Reading mutations at the MvaI/BcnI restriction endonuclease domain-containing protein interface

The target is the MvaI/BcnI restriction endonuclease domain-containing protein from Bacteroidales.

Target sequence: MNENWPEIVADLSPYLKPEAVKGDYLRDIGYCLRYLGWKKTNGTMVFRDVKPSGGDGSGQPDILLCKKGKDGVPSPALPVVIELPDREPSGRLALSMRLLKLDIGLYIGKNIRLYYQAPGYKDEPVCVFTADFQKDDMNGSAICDLLLYDSFSPDKMVDFVTDALRRL

Starting binder: SESEHLIAKLAELAALLMKLPNKEFAATMVYNMVYALANPDEDEADDPDAVEITKEIVVKMLAQYGYDPEEMERFLSSN

Predicted structure:
């Protein structure tokens, strides 16, 4: 069990109630990702709502996770779309994935879901993996392992979602 | 202060990038780093090298788009 998962459940479970405010949910998801090693100051965690005047942000994910290459330059790696738990996923994640040309996307709402756009499989990304906000959910532990910045890699993500798709 | 001046130059650069074709994501990335430096919360206030790391990253990022690193360093250091 990844040690971060029970803490993430504790921090985010309060937002599963109808009174939840999206801005507070987004902020606390950002803190969870910060503890997993993603940082705003080095360009590895980018928030849509923090942008210069004149951009409308259409098609940007709520958070874009970026991995630094060997040259120290961050490259887009995983779009994250966040919805309040009483909402169903919109098309925002799929749009973000298409515009960024990223085949894997993360949805965080009433639970955590991985979406995968497999070559030739479907016209749109498919949910291949779901973790519920329960402290003993091994799927949540697996998500944390994938999202640890220091061990994160696009190749690991592809291997994971390819395997998950076969098990559908 | 020197940090405040650099933060202001980076914000100006992000605004210029927003006006260029195909640079909107780069501008958002730069602006996020600037905002974090200007508004440190408890978790990010303990990174004393963040300003220098941010400048280094921005210069390297722009070099991938064909911008001269020495010119970008001069812009970011200018008064």
């Amino acid at each position: 069990m990844n040690e971060n998962w029970p803490e993430i459940v504790a921090d985010l479970s309060p937002y599963l109630k109808p009174e939840a405010v999206k801005g507070d949910y987004l902020r606390d998801i950002g803190y969870c990702l910060r503890y997993l090693g993603w940082k705003k100051t080095n360009g590895t965690m980018v928030f849509r709502d923090v942008k210069p005047s004149g951009g409308d942000g259409s098609g940007q994910p709520d958070i874009l996770l970026c991995k630094k290459g060997k040259d120290g330059v961050p490259s887009p790696a995983l779009p994250v779309v966040i919805e309040l738990p009483d909402r169903e996923p919109s098309g925002r994640l799929a749009l973000s994935m298409r515009l960024l040309k990223l085949d894997i996307g993360l949805y965080i709402g009433k639970n955590i879901r991985l979406y995968y756009q497999a070559p030739g499989y479907k016209d749109e990304p498919v949910c291949v993996f779901t973790a519920d906000f329960q402290k003993d959910d091994m799927n949540g532990s697996a998500i944390c392992d994938l999202l640890l910045y220091d061990s994160f890699s696009p190749d690991k993500m592809v291997d994971f979602v390819t395997d998950a798709l076969r098990r559908l | 202060s020197e940090s405040e001046h650099l933060i202001a130059k980076l914000a100006e650069l992000a605004a210029l990038l927003m006006k260029l074709p195909n640079k909107e994501f780069a501008a958002t990335m730069v602006y996020n780093m600037v905002y974090a430096l200007a508004n440190p919360d408890e978790d990010e206030a303990d990174d004393p090298d963040a300003v220098e790391i941010t400048k280094e990253i921005v210069v390297k990022m722009l070099a991938q788009y064909g911008y001269d690193p020495e010119e970008m360093e001069r812009f970011l250091s200018s008064n």

Every structure and every binding effect below is a model prediction, so experiments could well show something different.

The first candidate is built on the starting design, which serves as the first template. The N32→Y + M33→S + E44→S variant of the binder is predicted to lose affinity, by a large margin, so the template stays. In the template, N32 sits on the binder's second helix, against the target's V46 and V50, with its side chain hydrogen-bonded to the backbone of F47 and V50. M33 only grazes the target's G43, while E44, in a loop, forms a salt bridge with the target's R34. The variant has no dependable modelled pose, so its new contacts can't be read. Losing the amide and the acid together may explain the drop, but the three mutations can't be separated.

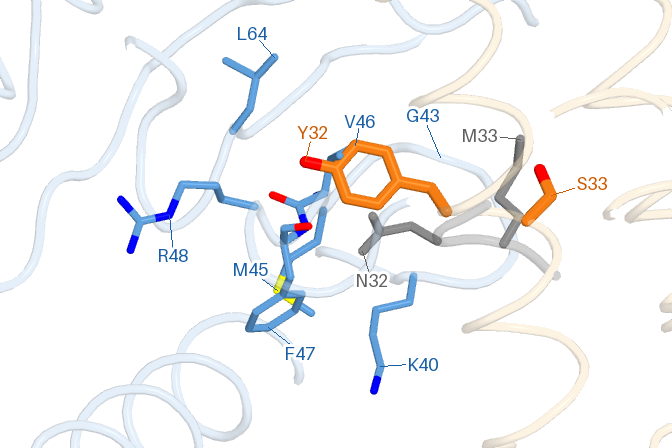
N32→Y and M33→S near target residues K40, G43, M45, V46, F47, R48 and L64, laid onto the earlier design's pose, with old side chains gray, new ones orange and the target blue. In every panel, a dashed line is a polar contact in that particular model; the text counts only contacts that most of the models share.

Introduced into the same template, T54→K + K60→F + M61→R is predicted to produce a large loss in binding to the target, and it is dropped. K60 and M61 are on the binder's third helix. K60 lies against the target's V73, and M61 comes close to V73 and P74; T54, in a loop, has no lasting contact. Again the variant gives no pose worth reading. One plausible problem is the positive charge that M61→R brings to a nonpolar spot, though the blame could lie with any of the three.

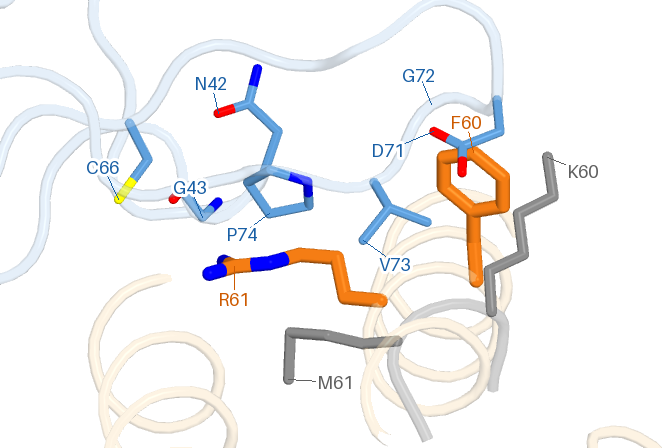
M61→R and K60→F laid onto the earlier design's pose, near target residues N42, G43, C66, D71, G72, V73 and P74.

If the binder takes on A15→D + N32→E + K60→S, its engagement with the target will likely be severely impaired, and the template is kept. A15, on the first helix, sits at the edge of the target's P52. N32 is the residue bonded to the target's F47 and V50 backbone, and K60 is the one resting on V73. No trustworthy pose comes out for the variant. Glutamate replaces a neutral amide with a charge, and serine is too short to cover what lysine covered; either could contribute, and the combination doesn't say which.

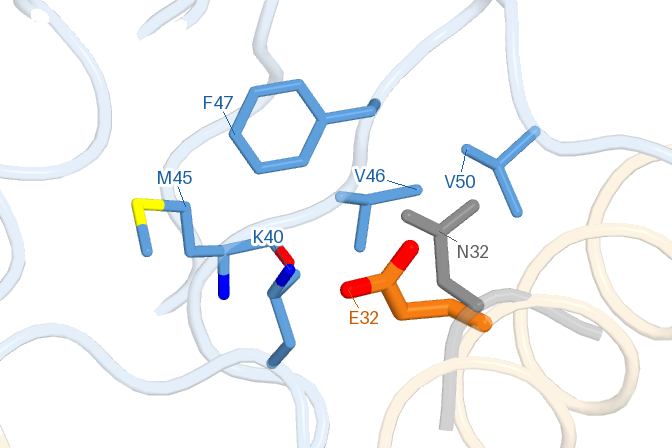
N32→E laid onto the earlier design's pose, near target residues K40, M45, V46, F47 and V50.

It is binding to the target that is assessed for the next candidate, A36→Q; the variant is predicted to bind far more strongly than the template, and it becomes the new template. A36, on the second helix, made only marginal contact with the target's K40 and T41. Q36 rests on V46 and F47, and its side chain hydrogen-bonds to the backbone of F47. The likely reason is that a longer, polar side chain reaches a strand that alanine could not. Elsewhere, the binder's D43 now pairs with the target's R34, M29 meets P61 and Y65 meets P76.

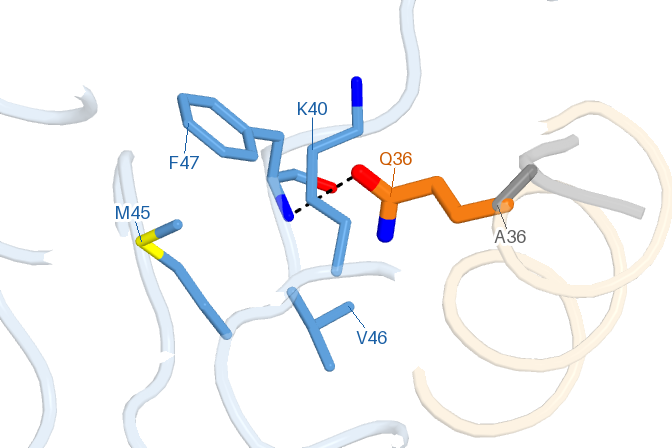
A36→Q near target residues K40, M45, V46 and F47, with the old binder laid onto the new pose.

For the variant Y31→R, the binder is likely looser than the template, so it is not carried forward. Y31, on the second helix, lightly touches the target's K51 and P52. R31 instead forms a salt bridge with the target's D49, and the whole pose shifts. The binder's K9 picks up contacts with D71, G72 and V73, but N32 loses its hydrogen bond to Q60, M33 leaves P74 and L37 leaves N42. The new charge pair probably doesn't repay what the shift costs.

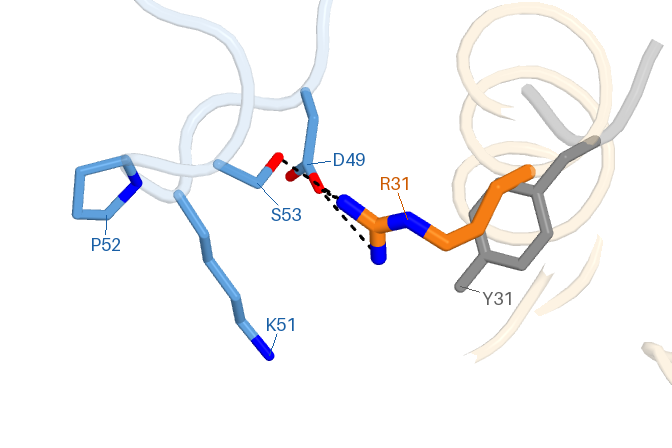
Y31→R near target residues D49, K51, P52 and S53.

The D43→N variant of the binder is predicted to keep its affinity, roughly level with the template, which stays in place. D43 is in the loop after the second helix, where it forms a salt bridge with the target's R34. Asparagine is nearly the same size but uncharged, and it only grazes R34. This suggests that the single charge pair adds little on its own.

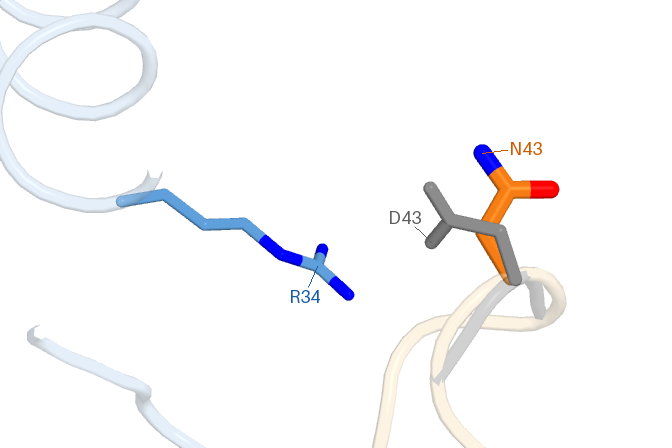
D43→N near target residue R34.

Introduced into the template, F25→Y is predicted to produce a loss in binding to the target, and it is set aside. F25, near the start of the second helix, lies against the target's G59, Q60, L99 and L100. Y25 keeps all of those contacts and adds a side-chain hydrogen bond to the backbone of G59. The contact list therefore doesn't explain the loss; one guess is that the extra hydroxyl is costly to fit in or to strip of water.

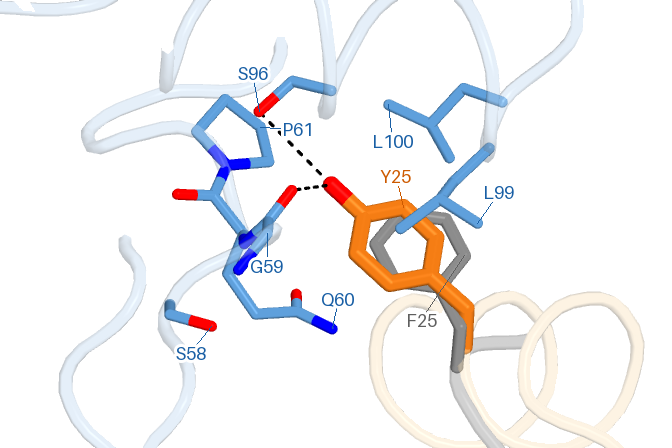
F25→Y near target residues S58, G59, Q60, P61, S96, L99 and L100.

If the binder takes on F25→A at that same position, its engagement with the target will likely be enhanced, and this variant becomes the template. The ring's broad contact shrinks to L99 alone, while residue 25 gains a hydrogen bond from its own backbone to Q60. The binder's P21 now touches L99, M29 moves from P61 to P76, and the Q36 side chain bonds to the backbone of K40 while leaving V46. N32 gives up its bond to Q60. Perhaps a small residue lets the surroundings settle closer, which would also fit the poor showing of the bulkier tyrosine.

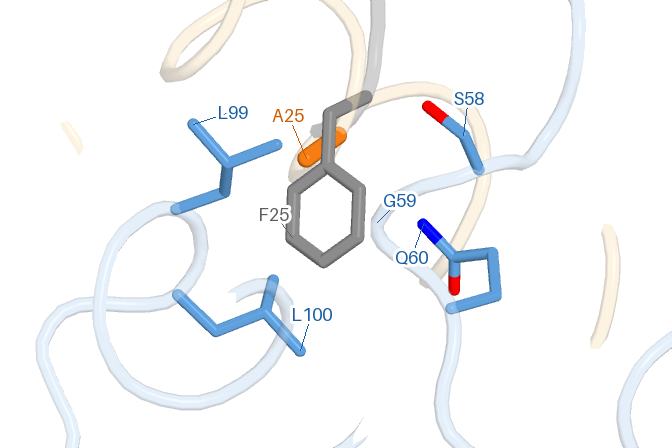
F25→A near target residues S58, G59, Q60, L99 and L100.

It is binding to the target that is assessed for P21→T + N22→S + L37→V; the variant is predicted to bind more strongly than the template, and it takes over that role. P21 and N22, where a loop meets the second helix, both sat on the target's L99. T21 now only brushes it, while the S22 side chain hydrogen-bonds to the backbone of L99. Farther along the helix, V37 keeps L37's contact with T41 but drops N42. The binder's K19 and E24 also gain contacts with D56, with E24 bonding to its backbone. The new polar contacts may help, but no single mutation can claim the gain.

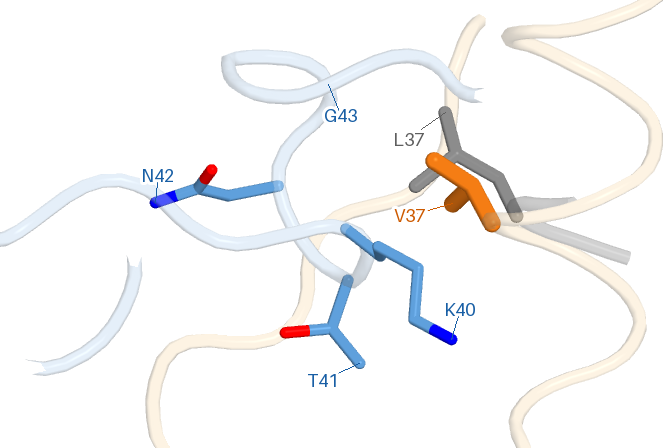
L37→V near target residues K40, T41, N42 and G43.

For the variant A25→V + M29→W + V51→A, the binder is likely far looser than the template, which is retained. A25 touches L99 and bonds to Q60 through its backbone, M29 sits on the target's L64, and V51, in a loop, pairs backbone to backbone with T41 and rests on N42. The variant's pose is too uncertain to interpret. Added bulk at 25 and 29 may crowd the helix, but the mutations were made together, so this stays a guess.

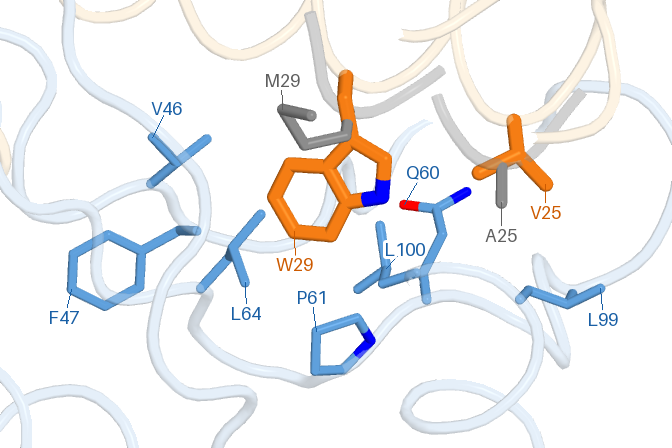
M29→W and A25→V near target residues V46, F47, Q60, P61, L64, L99 and L100.

The E44→P variant of the binder is predicted to lose affinity, again by a large margin, and the template stands. E44 is in the loop after the second helix, lying against the target's K40 and T41 and forming a salt bridge with K40. Proline cannot carry that charge, and it also restricts the backbone. Either effect could be behind the loss, and without a reliable pose they can't be told apart.

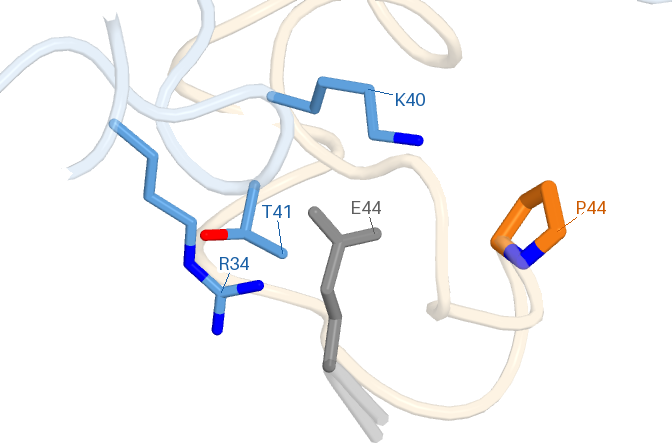
E44→P laid onto the earlier design's pose, near target residues R34, K40 and T41.

Introduced into the template, Y35→L is predicted to produce no real net change in binding to the target, so the template stays. Y35, on the second helix, covers the target's V50 and K51; L35 holds on to K51 only. N32 also loses its contact with R48, and E44 its packing on K40. Leucine is still a sizeable nonpolar residue, which may be enough here.

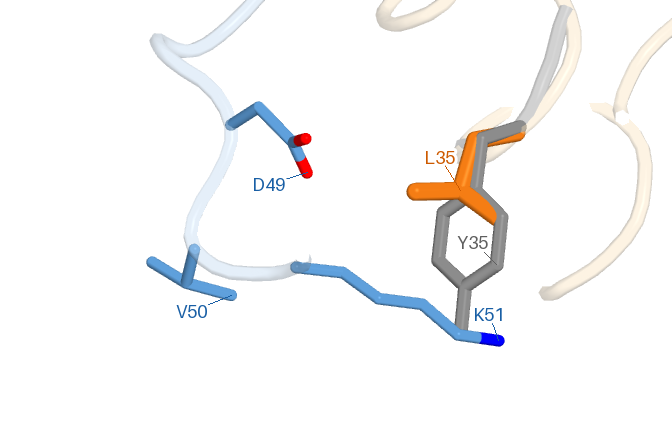
Y35→L near target residues D49, V50 and K51.

If the binder takes on I57→D, its engagement with the target will likely be severely impaired, and the mutation is rejected. I57, on the third helix, rests on the target's V73. D57 has no lasting contact with the target, and other contacts vanish too: A11 with S53, K19 with D56, and the Y31 side chain with the backbone of K51. A charged side chain is a poor partner for valine, which is the likely root of the loss.

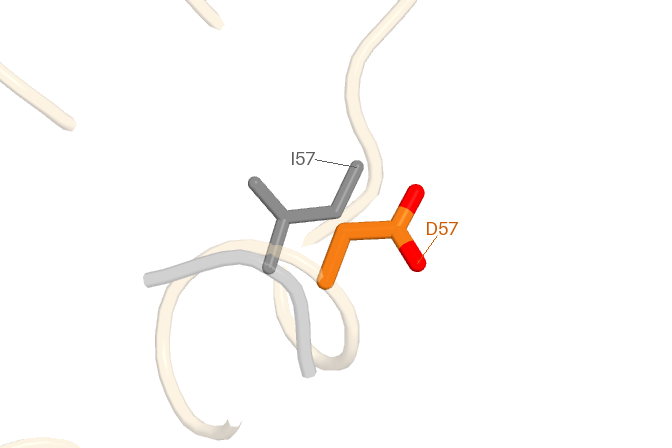
I57→D with the old binder laid onto the new pose; no target residue is close enough to be drawn.

It is binding to the target that is assessed for V51→E; the variant is predicted to bind far less strongly than the template, which remains. V51 bonds backbone to backbone with the target's T41 and rests on N42. Glutamate is longer and charged, so it may disturb this close approach, but the variant has no solid pose and the few contacts at this position only partly account for so large a loss.

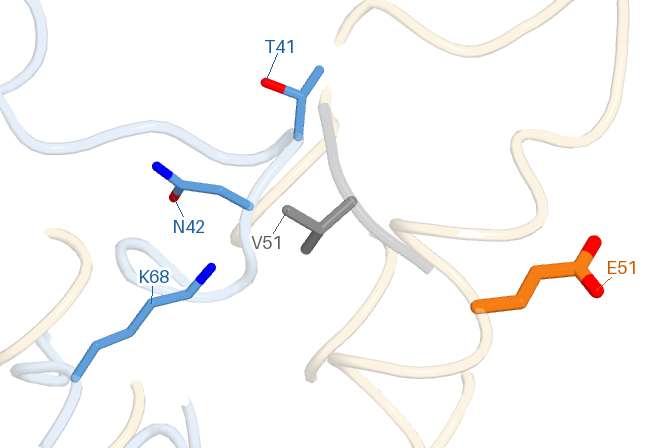
V51→E laid onto the earlier design's pose, near target residues T41, N42 and K68.

For the variant D41→A, the binder is likely on par with the template, and nothing is carried forward. D41, in the loop after the second helix, forms a salt bridge with the target's K40; A41 has no lasting contact. As with D43, one charge pair seems to be expendable, perhaps because other acids remain nearby.

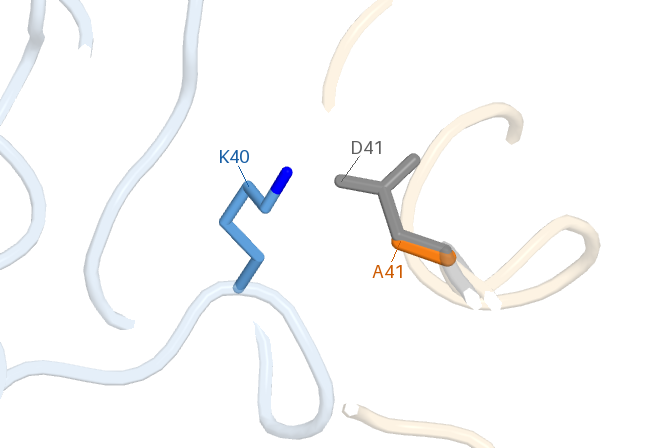
D41→A near target residue K40.

The Q36→M + V37→S + Y65→V variant of the binder is predicted to lose affinity, by a large margin, leaving the template unchanged. The Q36 side chain hydrogen-bonds to the backbone of the target's K40, M45 and F47. V37 sits on T41. Y65, on the third helix, lies against P76, L100 and K101 and bonds to the backbone of L100. None of the replacements at 36 and 65 can form side-chain hydrogen bonds like these, a likely factor, though the shares can't be divided and the variant's pose is unclear.

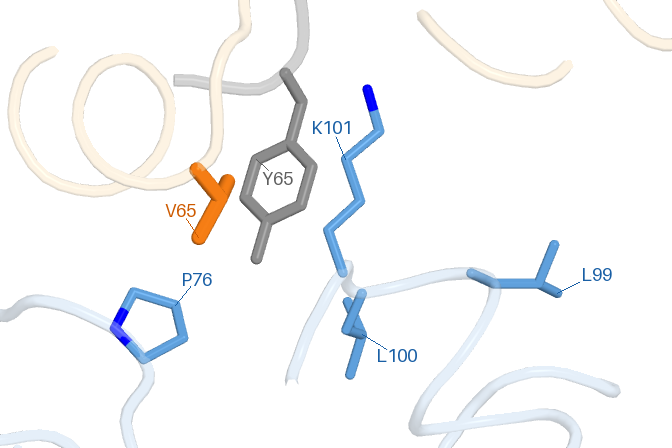
Y65→V laid onto the earlier design's pose, near target residues P76, L99, L100 and K101.

The overall best is therefore the template carrying P21→T, N22→S, F25→A, A36→Q and L37→V, predicted to bind far more strongly than the starting design.

Final binder: SESEHLIAKLAELAALLMKLTSKEAAATMVYNMVYQVANPDEDEADDPDAVEITKEIVVKMLAQYGYDPEEMERFLSSN

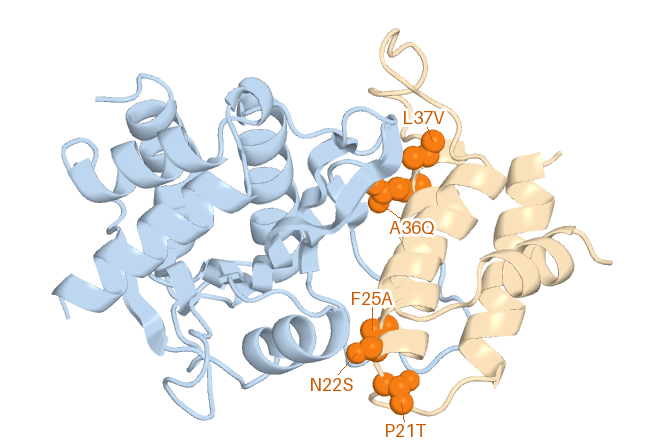
The whole final complex, with the target pale blue, the binder pale orange, and the side chains that differ from the start shown as orange spheres.

So what does this target want from a binder? The predictions favor a second helix that offers polar side chains to the backbone of the target's strand around M45 to F47. Position 36 is the clearest case: glutamine is expected to be far better than alanine. Position 25 wants something small, since alanine is favored over phenylalanine and tyrosine does worse still. Position 31 favors tyrosine over arginine, while position 35 accepts either tyrosine or leucine.

On the third helix, keep position 57 nonpolar where it meets V73, and avoid an acid there. K60, M61 and Y65 extend that contact surface toward P74, P76 and L100. They are best left alone, although they were only changed in combinations. The same caution covers N32, whose two replacements both came with other mutations in variants predicted to be much weaker.

In the loop after the second helix, acids suit the target's lysines and R34, but D41 and D43 each look replaceable one at a time. E44 should not become proline, and V51 should not become glutamate. Threonine at 21, serine at 22 and valine at 37 are favored as a set, with their separate contributions unknown.